# Changing a nanobody's interface with a DUF1207 protein

The surface this nanobody covered on its target, a bacterial DUF1207 domain-containing protein, consisted mostly of loops, where prolines and aromatic rings lay among charged side chains.

Target sequence: MVKHFLLLSLCFFLAGRAFGSNSRLGLELLPKGRPFRLTFTDPREIRMGINFQGNSVINATVGNYFSLLGIEPAESNPEEPKKGFHFGLEGAGYFTMRQAEKRFPLETADGLIGAYFEGAYGDWQAQLRMTHISAHLADGSSATPIAYSREFIALRFGYVPYQELQVFGGIHYLVNSIPQLRPWTFQLGSSYFIPINYSLVPFAGFDLKWRQESPVNPSFQVMLGLALNNPPESYHSFRFYYAYYTGADARGQFYNQVVTTHTVGIDMQI

Starting nanobody: DVQLQESGGGLVQAGGSLRLSCAASGSNFFFKSMGWWRQAPGKEREFVARIYANESTKLADSVKGRFTISIDSAENTLALQMNRLKPEDTAVYYCFAYYKTVYWGQGTQVTVSS

The two are predicted to dock like this:
Amino acid sequence: MVKHFLLLSLCFFLAGRAFGSNSRLGLELLPKGRPFRLTFTDPREIRMGINFQGNSVINATVGNYFSLLGIEPAESNPEEPKKGFHFGLEGAGYFTMRQAEKRFPLETADGLIGAYFEGAYGDWQAQLRMTHISAHLADGSSATPIAYSREFIALRFGYVPYQELQVFGGIHYLVNSIPQLRPWTFQLGSSYFIPINYSLVPFAGFDLKWRQESPVNPSFQVMLGLALNNPPESYHSFRFYYAYYTGADARGQFYNQVVTTHTVGIDMQI
Amino acid sequence: DVQLQESGGGLVQAGGSLRLSCAASGSNFFFKSMGWWRQAPGKEREFVARIYANESTKLADSVKGRFTISIDSAENTLALQMNRLKPEDTAVYYCFAYYKTVYWGQGTQVTVSS
């Protein structure tokens, strides 16, 4: 532990000295504007959102990425590729409320906390996440609770040749899990925005996951909607959407179940 | 046919302020970034400031703390707020926008008298 921290510190010190002549590293605390574009077509992407599954189920996600440290070198030519690297913390809560008579009691709550490293070079983006998830039944559930937790790493890549298009993929590995689950997941997805005006932009996209742990594969989402307050990477962007999902239940308490859902919702990134 | 139009240039005394604006027209796509370069007489063009679609910004060292770049969402225009101006800031200021290629404006003159 200490030996590795000392080595990393030395590497940063040496890198700083190597770049100390005519270029600046652009080291920033609490930087704004993450280099890795949000993969919002992933049903479990960290965001602020609410959706409705028919007239009986409400899902809410409360979460964000918070960059602590960034390296964003100065760029002297407009055609130079965007460059940036961030380290930060991530957190989210995922809540499902299910109708019981005239109320919507909380059925499940999944909690997420982790750290990330991410960067961009021109149109290419990469992200490494190290994440813990716990999953809980709440008073609105009649199911029998299980002990559930997981720790995973996720390596994701993105390609954004223009603001309208993102193609992304990922490899996820469970380092630990309770119950013990097969560790590999592979991901592929994309989103596209039709550039018709600045205040209203139609979009579509998808997310595919092949998960060793899943009773069925792939898990698949298609998302269609309208985005307000563009551009797509803006912190103020709001999305109104319809999503079709089929695959493994994303909630940890029901990890071995298969669902097919239709949702309408809104989300944003603060 | 993308066109960039700068405005807000002029003459100001040292220590004063100016706000430059740049309006983009003729595009049906989102720019990756927009920004400002300047060129003083007899000198090479010099980077001033850049803003990306995710609202992250970059500023030249010579203007940090004095200049602020922003997008005015109400007017859909790029702005450069220039405070505590110095005679060394005298130049033609060019707006740029980048998508697959760089688009340039015609330039606006800023003159700072001592």

All structures were computed, and every verdict on binding came from a prediction rather than a measurement. Residues are numbered sequentially along each chain, not by an antibody scheme. Each variant was built on the best binder so far, called the working design.

## F96I and V102Y

After F96I and V102Y in CDR3, the binder was predicted to hold the target about as tightly as the starting design did. I96 only grazed target P78, while Y102 kept its packing and added a hydrogen bond to that proline's backbone. Loss and gain may have cancelled, and neither change was kept.

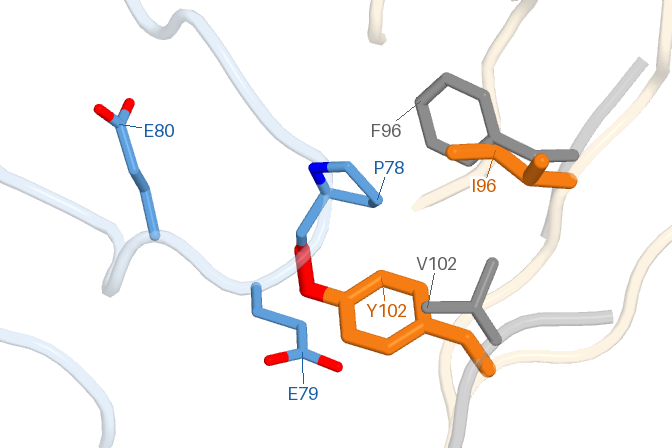
V102Y and F96I near target P78, E79 and E80, with old side chains gray, new ones orange and target residues blue. The close-ups each come from a single predicted structure, whose polar contacts are dashed; the text goes by what most predictions agree on, which may be fewer bonds.

## F30Y and Y52L

The main point about F30Y and Y52L was that they left the modelled interaction much the same. In CDR1, F30 had nestled among target residues including P195, Y198 and V201; Y30 lost those three but hydrogen-bonded to target N229. In CDR2, L52 traded a hydrogen bond to target E75 for packing against P81. The working design stood.

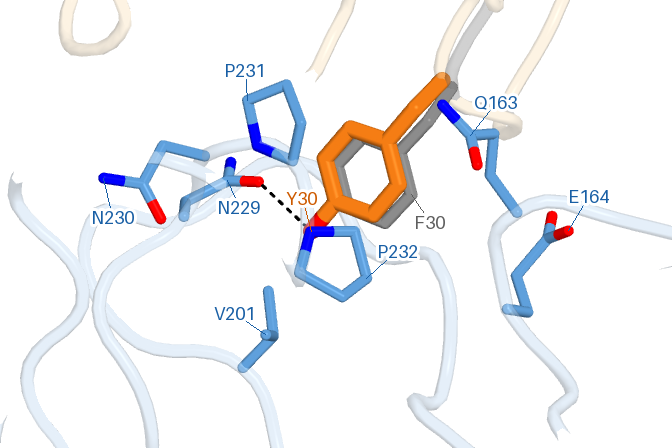
F30Y among target Q163, V201, N229 and P232.

## S56K and F96L

Under S56K and F96L, the computed interface became neither stronger nor weaker. In CDR2, K56 gave up serine's contact with target G33 and reached E28 for a salt bridge, while L96 still lay against target P78. A new charge pair may barely repay the cost of shedding water. Both changes were dropped.

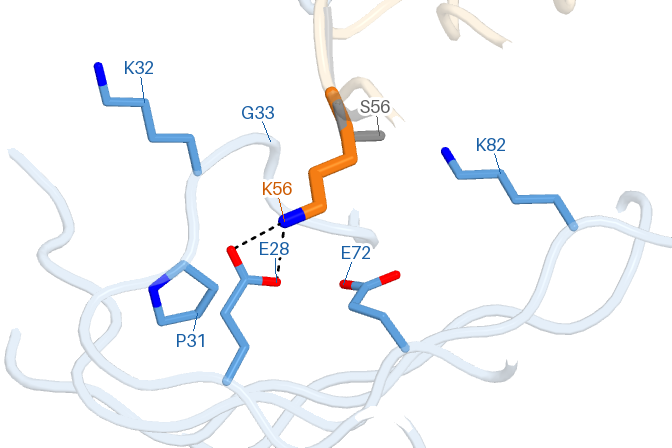
S56K near target E28, G33 and E72.

## N28Y and F30S

Carrying N28Y and F30S in CDR1, the binder was expected to attach far less firmly, and the pair was discarded. No reliable binding geometry emerged. N28 had only brushed target P195, whereas F30 had packed broadly, so losing that large nonpolar side chain was a plausible, unproven cause.

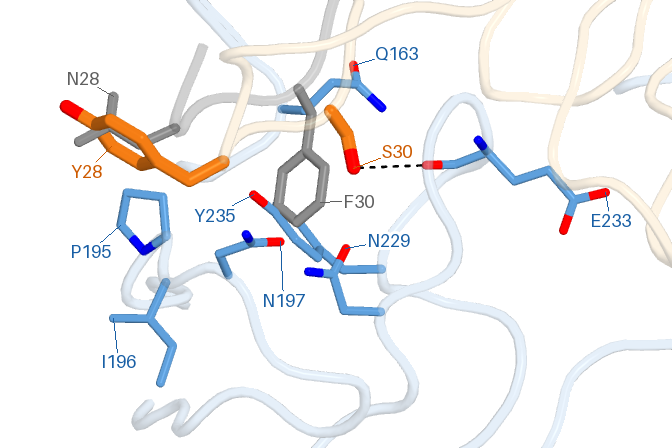
F30S and N28Y with target Q163, P195 and I196.

## Y52L and F96H

Once Y52L and F96H were made, the predicted interaction was roughly preserved. L52 lost the hydrogen bond to target E75 and found no lasting partner, while the H96 ring took over packing against target P78. Neither original side chain seemed essential, but the working design remained unchanged.

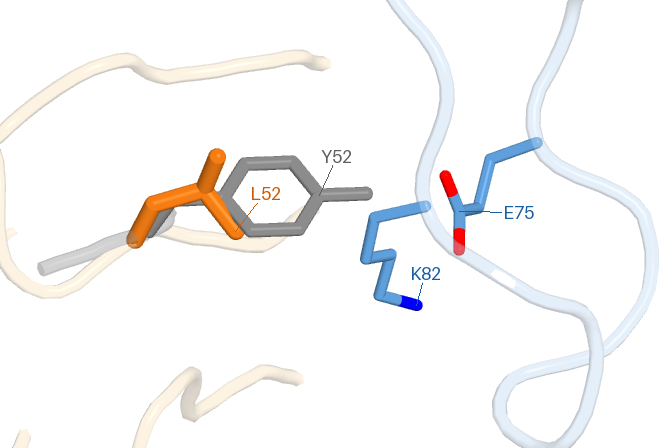
Y52L beside target E75 and K82.

## F30M and F96Y

F30M and F96Y, placed in the working design, shifted predicted binding very unfavorably and were set aside. The two phenylalanines had rested on separate target patches, around P195 and P78. The variant could not be positioned with confidence, so contacts could not show which change was responsible.

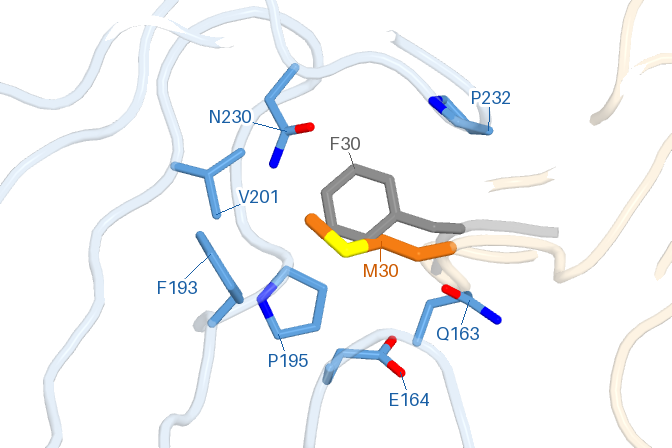
F30M with target Q163, F193, P195 and V201.

## Y99R and V102G

After Y99R and V102G in CDR3, the binder was predicted to grip more tightly than the working design. R99 retained tyrosine's packing against target Y162 and added a salt bridge to E164; arginine offers both a long stalk and a positive tip. That probably outweighed G102 losing most of valine's contact with target P78 and E79. Both changes were carried forward.

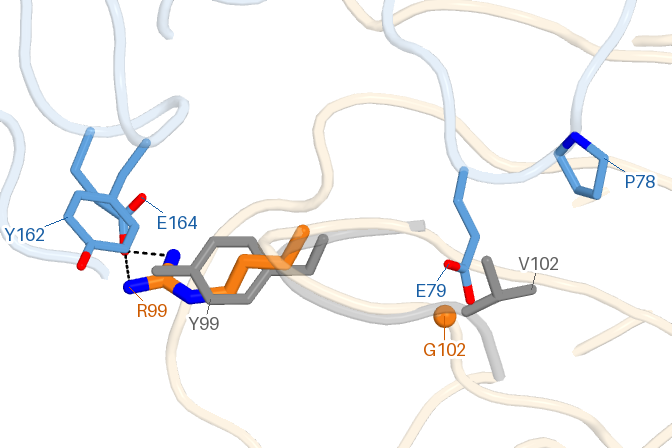
Y99R and V102G with target P78, E79, Y162 and E164.

## R50Y and K58Y

What mattered about R50Y and K58Y in CDR2 was that they weakened the modelled interaction. R50 and K58 had hydrogen-bonded to the target backbone at P78 and P73. The tyrosines lost those bonds, although both touched target S76 and Y58 bonded to E72. Rigid rings may have followed this loop less well than flexible donors. Neither was kept.

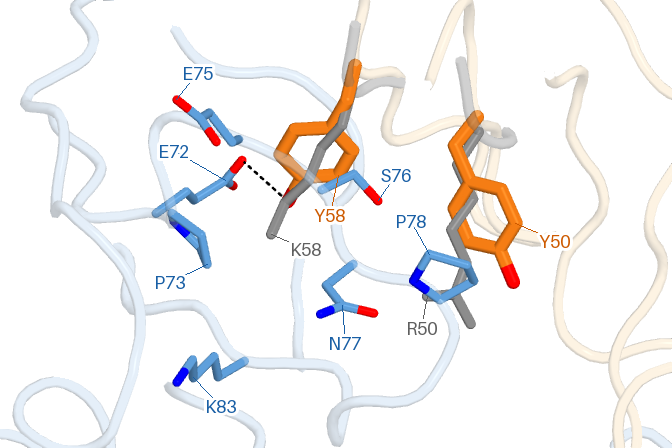
K58Y and R50Y near target E72, P73, S76 and P78.

## F29S and Y52V

Under F29S and Y52V, the computed interface became weaker, and the pair was dropped. In CDR1, the backbone of F29 had hydrogen-bonded to target Y198, but S29 merely skimmed P195. Perhaps the ring had supported the binder loop's shape. V52 also lost tyrosine's packing against target K82.

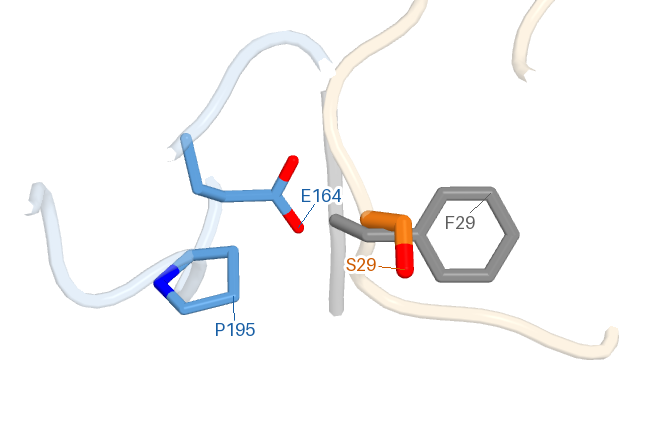
F29S near target E164 and P195.

## Y52D and K58S

Carrying Y52D and K58S, the binder was expected to attach more firmly. Where Y52 had leaned on target K82, D52 hydrogen-bonded to its backbone and packed against P81. S58 surrendered the bond to target P73. A short acceptor may have suited the backbone at K82, though neither change was tested alone. Both joined the working design.

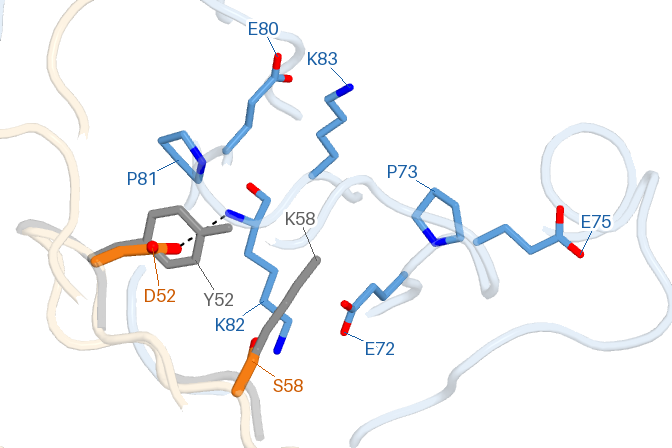
K58S and Y52D with target P73, P81 and K82.

## F30M and G102V

Once F30M and G102V were made, the predicted interaction was strengthened, and both were kept. M30 lost phenylalanine's contacts with target Y198 and P232 but reached F193 on a strand, and its backbone bonded to E164. The restored V102 met target E79, where glycine had made no lasting contact. Binder N28 and S33 also gained bonds to the target backbone.

Flexible methionine may have let CDR1 settle closer. Its earlier setback therefore probably reflected F96Y or the different surrounding sequence.

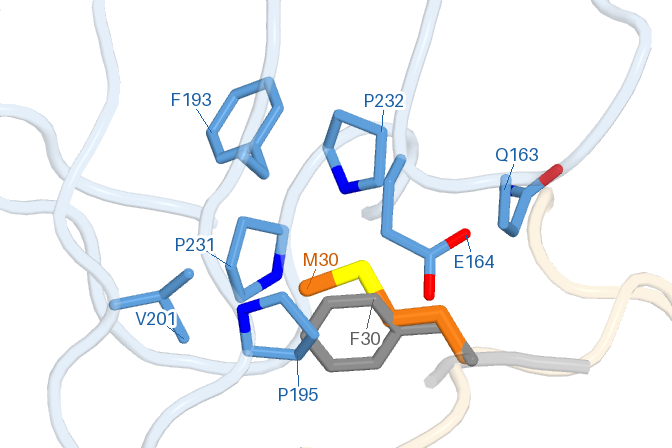
F30M among target E164, F193, P195 and V201.

## S33M and F96L

S33M and F96L, introduced into the working design, moved predicted binding unfavorably and were not retained. In CDR1, M33 lay against target E79 and E80 but lost serine's hydrogen bond to the E79 backbone. L96 preserved contact with E79 and had been tolerated earlier, making the missing hydroxyl the likelier cause.

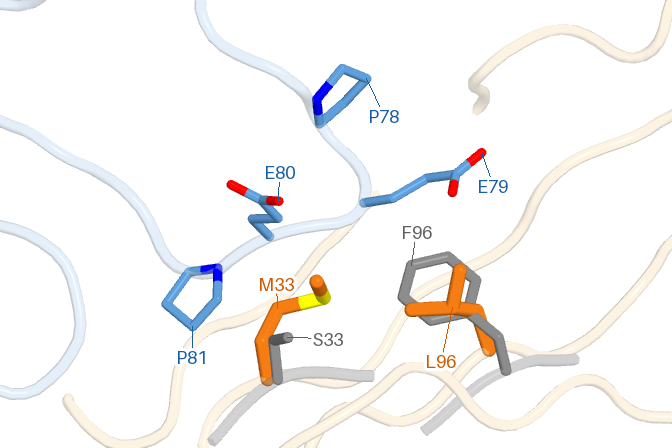
S33M and F96L beside target P78, E79, E80 and P81.

## R50Y and F96P

After R50Y and F96P, the binder was predicted to hold on far more loosely, with no dependable placement on the target. R50 had formed a salt bridge with target E75 and bonds to the backbone of P78 and E80, while F96 had touched E79. Tyrosine removed the charge, and proline may have distorted the base of CDR3. The variant was discarded.

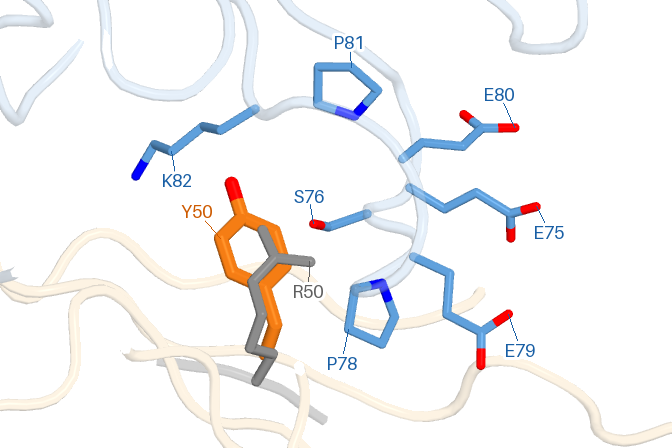
R50Y with target E75, P78, E79 and E80.

## N54D and R99Y

The notable thing about N54D and R99Y was that they greatly weakened the modelled interaction. Y99 still met target Y162 but lost the salt bridge to E164. In CDR2, D54 lost asparagine's hydrogen bond to the target G33 backbone and put a negative charge beside E233. Both changes plausibly suited these acidic neighbors poorly, and neither was kept.

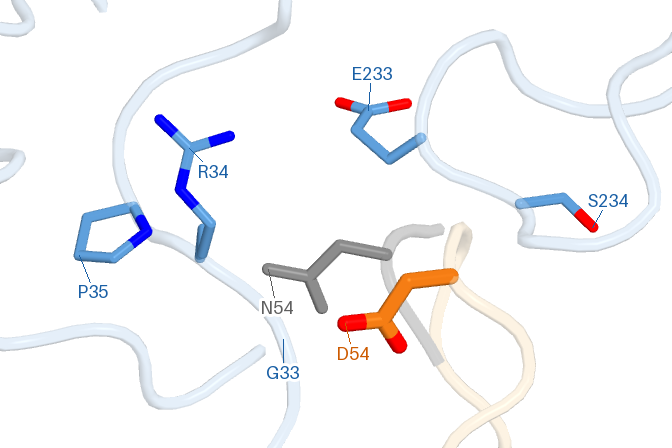
N54D near target G33, R34 and E233.

## The resulting design

The best design carried F30M, Y52D, K58S and Y99R, with position 102 back to valine. It was predicted to bind far better than the start, through a confidently modelled interface.

Final sequence: DVQLQESGGGLVQAGGSLRLSCAASGSNFMFKSMGWWRQAPGKEREFVARIDANESTSLADSVKGRFTISIDSAENTLALQMNRLKPEDTAVYYCFAYRKTVYWGQGTQVTVSS

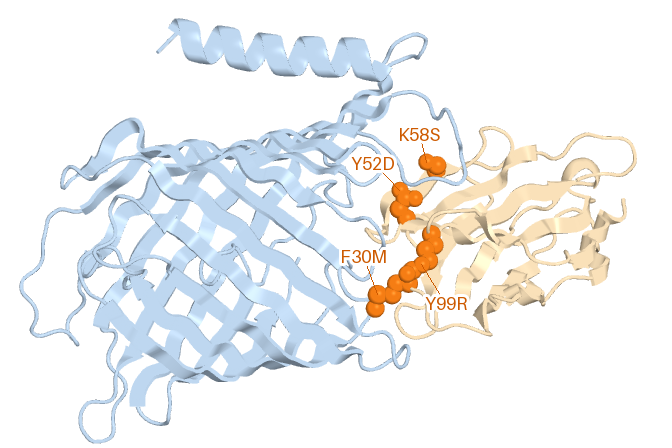
The final complex, with the target pale blue, the binder pale orange and side chains differing from the start as orange spheres.

## What this target wants from a binder

The predictions favored positive binder side chains facing target acids: R99 at E164, R50 at E75, and K32 and K100 at D123. They also favored a sizeable nonpolar residue at binder position 30, with methionine in the best design lying against target F193, P195 and V201. Short polar binder residues, S33, D52 and N54, supplied hydrogen bonds to the target's loop backbones.

Binder positions 96 and 102 accepted several side chains. Because changes came in pairs, the cautions remain inferences: the predictions disfavored variants with serine at binder position 29 or 30, methionine at 33, tyrosine at 50, tyrosine or proline at 96, or an acid at 54 together with the loss of R99.